A proline at the start of a helix, with an arginine next to it, marked one edge of a largely hydrophobic site on the target, a Clostridium acyl carrier-related protein from a peptide maturation system. The binder was a nanobody, numbered sequentially rather than by an antibody scheme. All structures here were computed, and every verdict on binding came from a prediction about the interface, with nothing measured.

Target sequence: MITDLTLKDEKLKKIFCDRFKIESKFWNEDNAKAHLLSSTIGLAPRDLIYLLFDVEKEFDIKIEDKYIVSGEFCSFNNIKNIILEQLNTEEN

Starting nanobody: EVQLVESGGGLVQPGGSLRLSCAASGRTSGIFATAWFRQAPGQEREFVAGILYLIQLILYADSVRGRFTNSRDNSKNTLYLQMNSLRAEDTAVYYCAASRQFDEDLVPVPGFYKYWGQGTLVTVSS

The two are predicted to dock like this:
Amino acid sequence: MITDLTLKDEKLKKIFCDRFKIESKFWNEDNAKAHLLSSTIGLAPRDLIYLLFDVEKEFDIKIEDKYIVSGEFCSFNNIKNIILEQLNTEEN
Amino acid sequence: EVQLVESGGGLVQPGGSLRLSCAASGRTSGIFATAWFRQAPGQEREFVAGILYLIQLILYADSVRGRFTNSRDNSKNTLYLQMNSLRAEDTAVYYCAASRQFDEDLVPVPGFYKYWGQGTLVTVSS
């Protein structure tokens, strides 16, 4: 079952709300592009590992190492794109 | 499981440069940190440089900051340590290390790393 972009967007917002208490309305265009560790978002490095595992669990995917070593797992928009790519890739 | 093999060591004059390589093989997926350590005769193993992936944290020991550059090939199986402006006190066996754990405070700590290479000798002498 491939979810549309809106459903993936809402699931990702729920993860941020449940884990970090960041409300869904926070994710305007500018904030969705911002680096999660920046002062705009303010997550700590440990938060990114929790987020990684939450995303893998919630979307039932495995995030490939290439996204981890490249540093692409760094903003709301980038993570959403990674999720889409992993869902379109069968094995990983 | 993970095998690490260092290369590129040798004899070099003070002020010279050398580039070390670390080839990783086996089950390399799930590595969150890599580092270079060194050990001179009679001394404890010392942190040189490290990378914590995901957040792209790159750390250097104060003794090498500005002289050494730690990097990773796009192939993700090879790590490099570019060593410039070498000094006699840089003489040591250099080890590559890797960890599947994620902790930004433990990158310089040898016990954080499960996988180690055999080392490559760097001698800086006139």

In the starting model, binder F32 in CDR1 and L54 in CDR2 lay on a target patch formed by L48, I49, L52, I68 and F73. The target's proline, P45, met binder I55, F102 and E104, while its neighbor R46 paired with binder D103. Each variant was built on and compared with the working design, the best sequence up to that point.

The first variant combined I55A in CDR2 with E104D in CDR3 and was predicted to strengthen binding greatly. I55 had packed against target L37, P45 and L48, whereas alanine touched only P45; the shorter acid at 104 also stayed on P45. Trimming these side chains may have let the loops settle more comfortably around the rigid proline, though neither could be credited alone. Both mutations entered the working design.

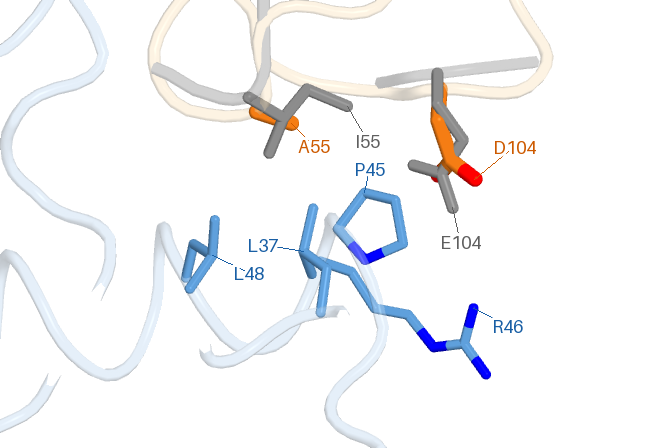
I55A and E104D beside target L37, P45, R46 and L48, with old side chains in gray, new ones in orange and target residues in blue. The close-ups each come from a single predicted structure, whose polar contacts are dashed; a bond that most other predictions lack is treated as absent in the text.

G30A in CDR1, paired with L57F in CDR2, was predicted to weaken binding severely. The backbone of G30 had hydrogen-bonded to target D65, and L57 had made no consistent contact. The variant could not be placed reliably on the target, so the cause remained unclear.

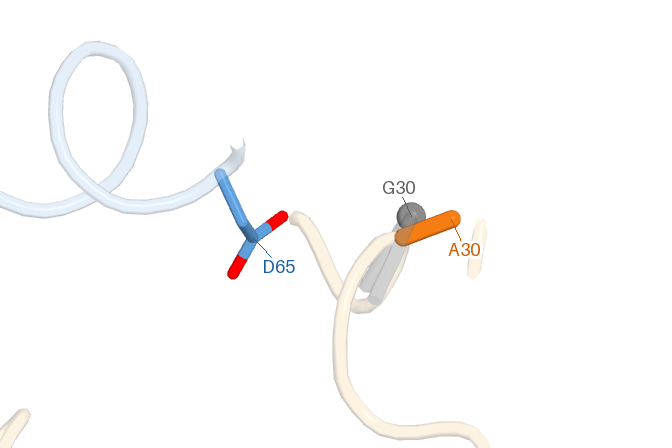
G30A near target D65, with the variant overlaid on the earlier pose.

Predicted binding also fell sharply with F32P and the CDR3 mutation F102I. F32 had covered target I49, L52 and I68, and F102 had covered P45 and I49. No dependable pose emerged, plausibly because two broad aromatic surfaces were removed at once and proline constrained CDR1.

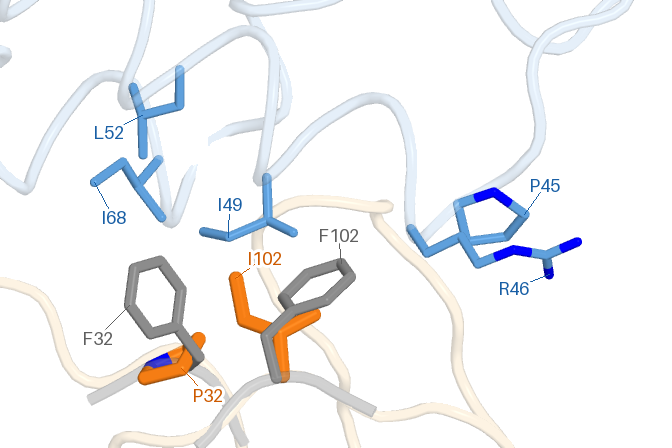
F102I and F32P overlaid on the earlier pose, with target P45, R46, I49, L52 and I68.

A variant carrying S29G in CDR1 and A55I was predicted to bind much more weakly. Glycine gave up most of the serine's contact with target D65. The restored isoleucine reached L37 as well as P45, and binder Q56 gained a hydrogen bond to the backbone of target S70, but these additions evidently did not compensate.

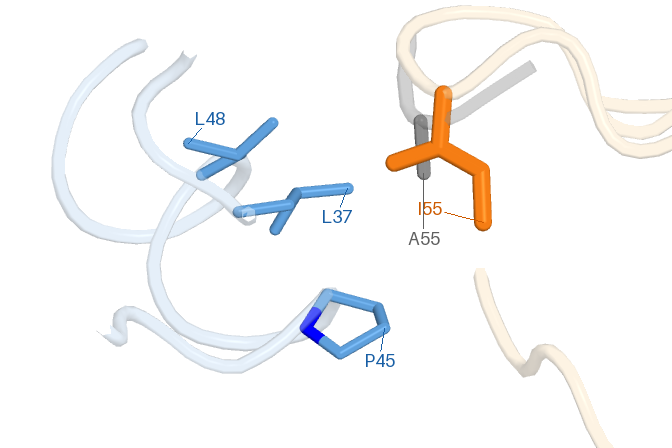
A55I with target L37, P45 and L48.

For S29H with A55V, the prediction was again a large weakening. Histidine added hydrogen bonding to target D65, and valine extended from P45 to L37 and L48. The contacts alone did not explain the result, a reminder that touching more of a target need not improve the fit.

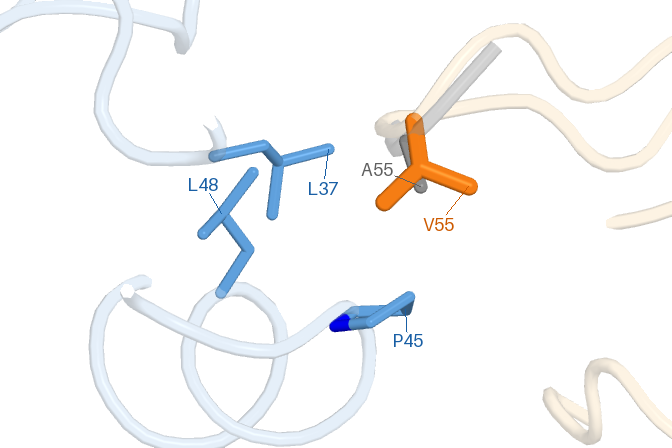
A55V among target L37, P45 and L48.

The adjacent CDR2 mutations Y53F and L54F were predicted to weaken binding drastically. Y53 had rested on target V69. L54 had nestled among L48, I49, L52, I68 and F73, with a backbone-to-backbone hydrogen bond to I68. The variant had no trustworthy pose; a rigid ring may have been too large for the leucine's place, although the lost tyrosine hydroxyl could also have mattered.

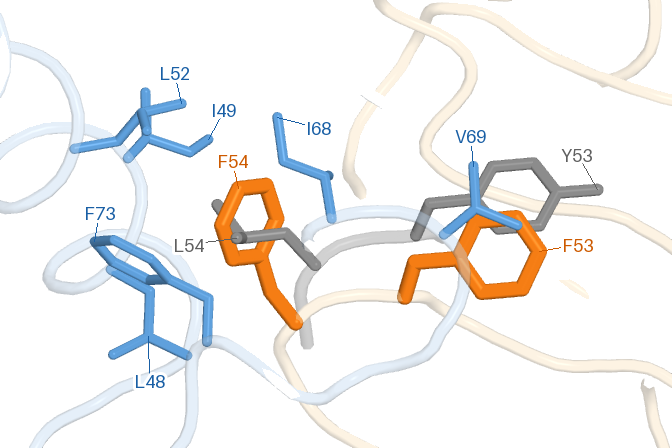
L54F and Y53F with target L48, I49, L52, I68, V69 and F73.

Introducing F32W and the CDR2 mutation Q56V made predicted binding far weaker. Tryptophan reached the same target residues as phenylalanine, I49, L52 and I68, so its bulk bought no new partners. Valine, lacking an amide, lost the glutamine's hydrogen bond to the backbone of target V69 and only grazed G71.

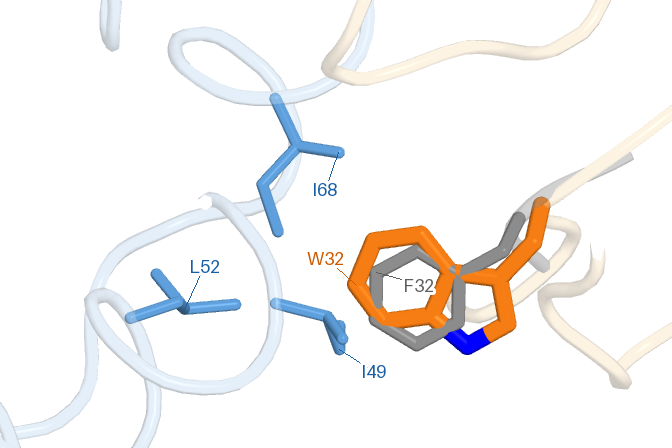
F32W against target I49, L52 and I68.

A55V together with D104E was predicted to weaken binding, by a clear but not drastic margin. Valine again spread from target P45 to L37 and L48, glutamate stayed on P45, and binder Q56 picked up the bond to the S70 backbone. This near reversal of the first variant supported the inference that compact side chains suited at least one of these positions.

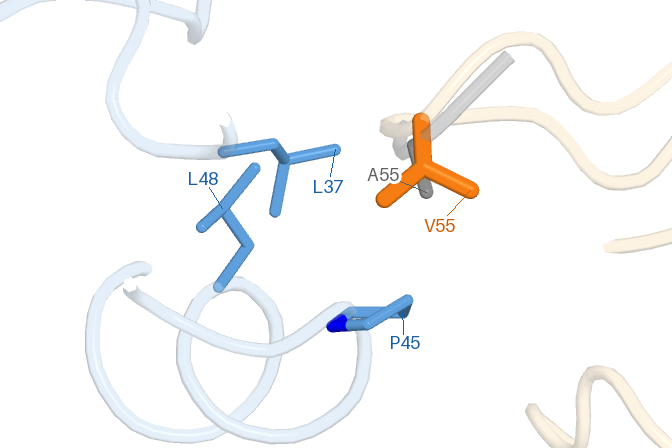
A55V next to target L37, P45 and L48.

With F102I and D104V, predicted binding dropped steeply. Both positions left target P45, with I102 lying on I49 and I68 and V104 on R46 and I49. Binder F32 moved from I49 and L52 to D65 and V69, and L54 lost its backbone bond to I68. The two branched side chains appeared to have shifted the nanobody across the patch.

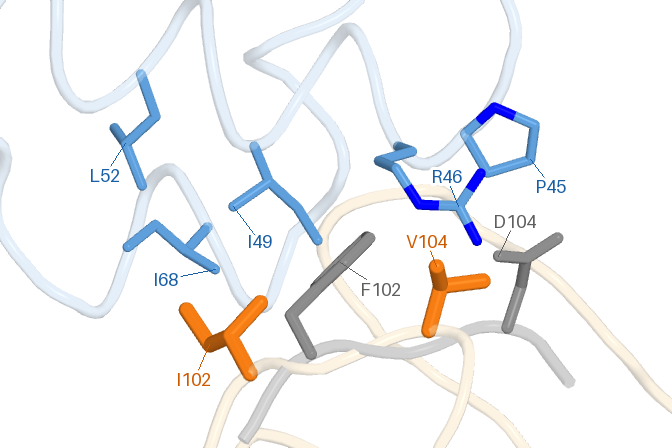
F102I and D104V with target P45, R46, I49, L52 and I68.

S29G, this time with V109P in CDR3, was predicted to weaken binding markedly. S29 had leaned on target D65, while V109 had no regular partner. The modelled placement became uncertain, perhaps because adding a glycine and a proline altered the shapes of both loops.

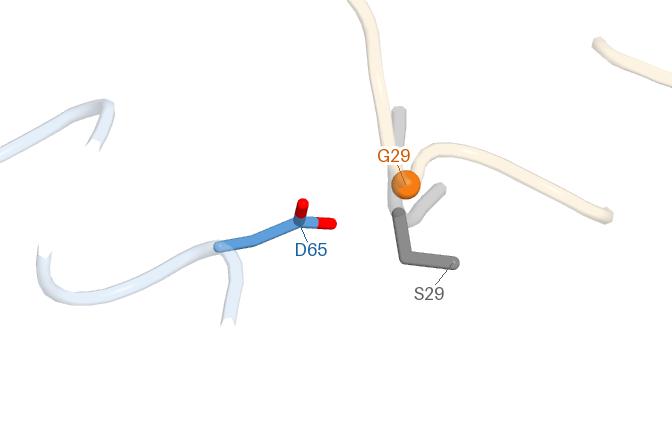
S29G beside target D65.

The CDR1 mutation T28Y, joined by Q56H, gave a plain weakening of predicted binding. Tyrosine, like threonine, merely brushed target D65. Histidine lost both the hydrogen bond to the V69 backbone and the packing on G71, suggesting that its ring could not reproduce the reach of glutamine's flexible amide.

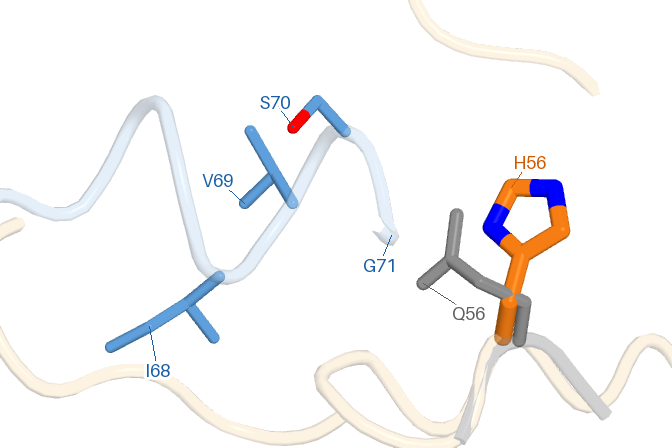
Q56H near target I68, V69, S70 and G71.

A variant with S29W and I31D, both in CDR1, was predicted to bind far less well. S29 had contacted target D65, and I31 had skimmed it. No convincing pose was found; a bulky indole and a new negative charge may both have been unwelcome beside that aspartate.

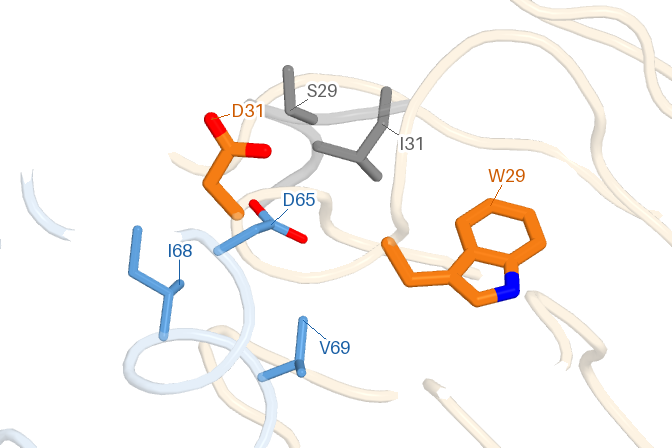
I31D and S29W overlaid on the earlier pose, with target D65, I68 and V69.

The CDR2 pair A55R and L57T was likewise predicted to weaken binding heavily. A55 had sat against target P45, and L57 had lacked a stable contact. The complex could not be modelled with confidence, so it was only an inference that a long, charged arginine fitted poorly in the alanine's hydrophobic surroundings.

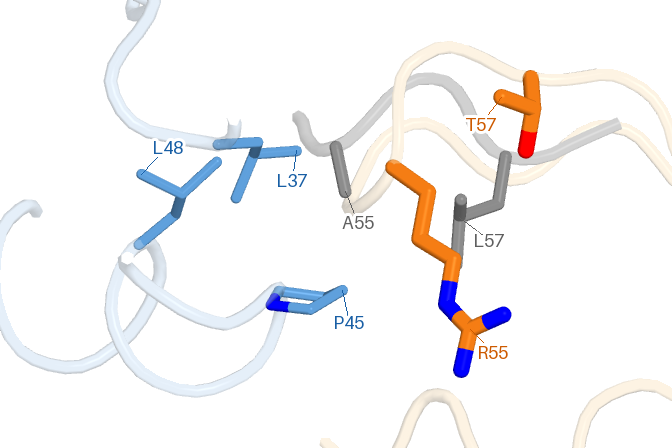
A55R and L57T overlaid on the earlier pose, with target L37, P45 and L48.

G30R, accompanied by V107I in CDR3, was predicted to strengthen binding substantially. Arginine kept the glycine's backbone bond to target D65, formed salt bridges with E56 and D65, hydrogen-bonded to the I63 backbone and packed along K62 and I68. Its long stem and positive tip suited this acidic rim of the patch. Position 107 made no lasting contact before or after, so R30 was the likelier cause, although it was not tested alone. The working design took on both mutations.

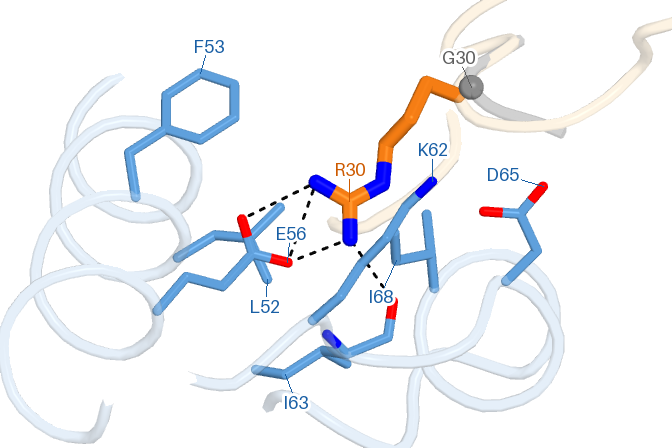
G30R among target L52, F53, E56, K62, I63, D65 and I68.

Combining S29D with F102K was predicted to weaken binding greatly. Aspartate, replacing a serine that now scarcely met target D65, packed on it and formed a salt bridge with K62, but binder R27 came close to that like-charged lysine and R30 lost its bridge to D65. K102 left P45 for I49 and F53, and binder L54 lost its L52 contact and backbone bond to I68. The new ion pair seemed a poor trade for these disruptions.

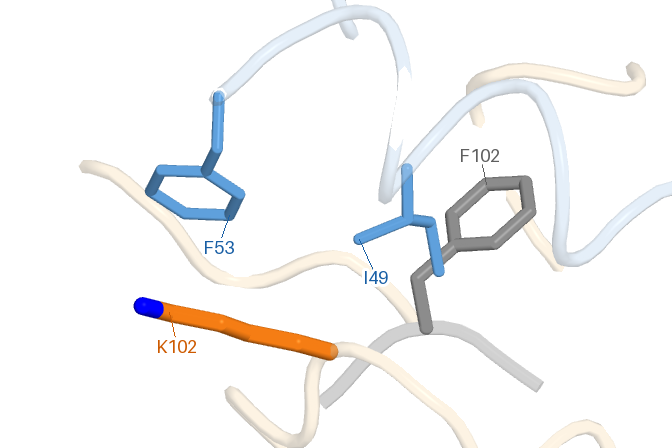
F102K with target I49 and F53, the old binder overlaid on the new pose.

R30E with Q56Y produced a large fall in predicted binding, and no reliable pose. Glutamate put a negative charge where arginine had paired with target E56 and D65, making repulsion likely. Tyrosine also removed the amide that had bonded to the V69 backbone.

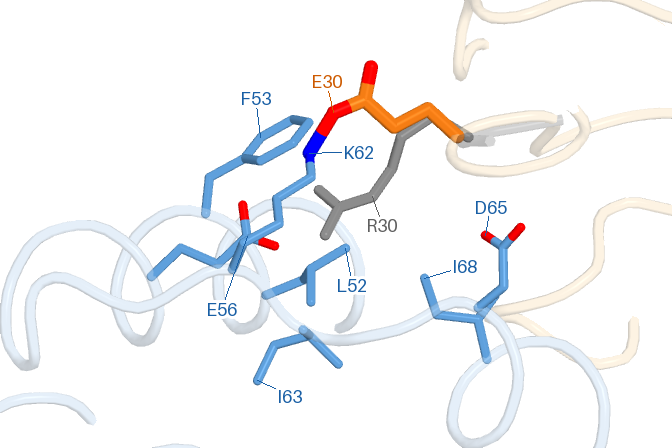
R30E with target E56, K62, I63 and D65.

Y53W and D104Q left predicted binding essentially unchanged. Tryptophan rested on target V69 as tyrosine had. D104 by now formed a salt bridge with R46; glutamine exchanged this for packing on R46 and a bond to its backbone, while staying on P45. Binder D103 lost its own bridge to R46, so the new contacts may have offset the lost ion pairs. The working design was kept as it was.

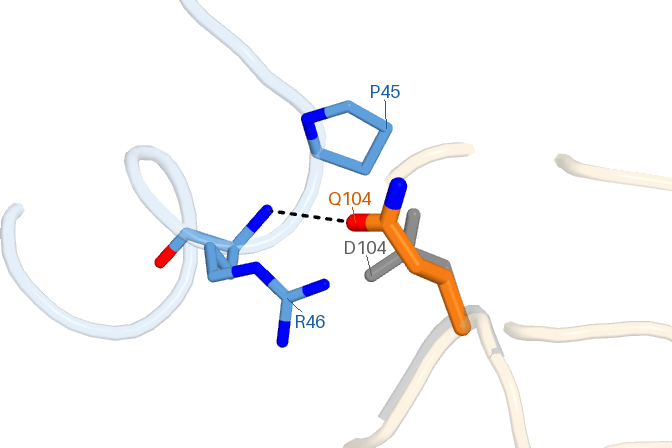
D104Q beside target P45 and R46.

When F32I was paired with Q56M, predicted binding became much weaker. Isoleucine lost target I49 and L52 and hardly reached I68, while methionine kept G71 but could not hydrogen-bond to the V69 backbone. Binder R30, L54 and D103 lost contacts with K62, L52 and R46, respectively, suggesting a general loosening.

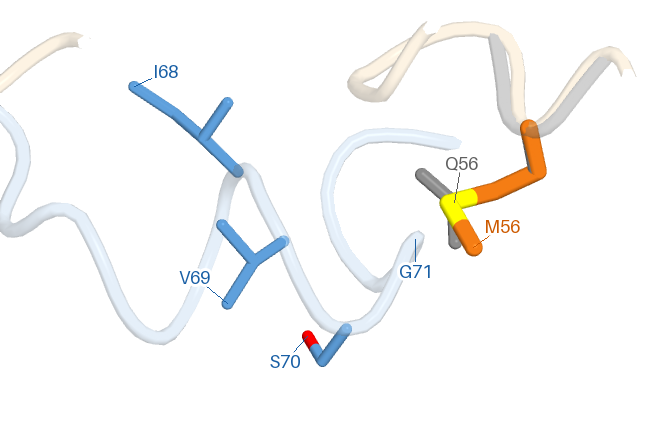
Q56M near target I68, V69, S70 and G71.

L57F with F102M was predicted to weaken binding sharply. L57 had come to lie on target P45 in the working design, and phenylalanine did not hold that contact. Methionine kept I49 but also left P45. Binder L54 lost its backbone bond to I68, as in every reliably posed variant that replaced F102, hinting that the ring helped position the neighboring loop.

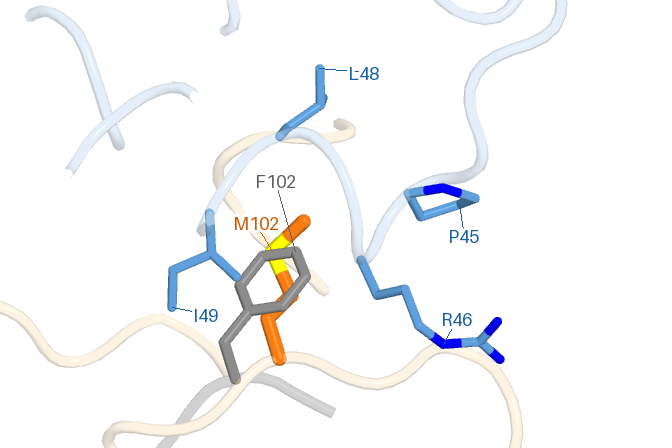
F102M with target P45, R46, L48 and I49.

The best design overall carried G30R, I55A, E104D and V107I. It had a confidently modelled interface and was predicted to bind far more strongly than the starting nanobody.

Final nanobody: EVQLVESGGGLVQPGGSLRLSCAASGRTSRIFATAWFRQAPGQEREFVAGILYLAQLILYADSVRGRFTNSRDNSKNTLYLQMNSLRAEDTAVYYCAASRQFDDDLIPVPGFYKYWGQGTLVTVSS

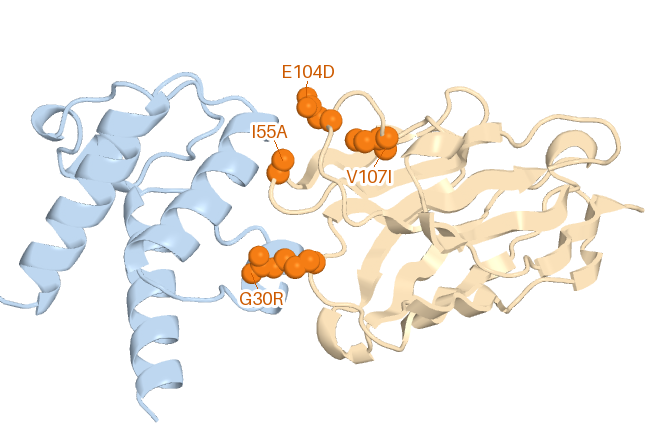
The final complex, with the target in pale blue, the binder in pale orange and side chains that differ from the start as orange spheres.

The predictions favored a closely fitted hydrophobic center with polar contacts around it. Binder F32 and L54 covered the target patch around I49, L52 and I68, and F102 spanned I49 and P45. A long, positive side chain at binder position 30 suited target E56 and D65, a glutamine at 56 reached the V69 backbone, and a small alanine at 55 lay against P45. Binder D103, D104 and D105 paired with target R46, although glutamine at 104 was tolerated alongside a larger aromatic at 53.

Because mutations came in pairs, each preference remained an inference. The predictions argued against resizing F32, L54 or F102, enlarging A55, replacing S29, L57 or Q56, and bringing negative charge toward target E56 and D65. They favored keeping the central packing and backbone hydrogen bonds intact over simply adding contacts.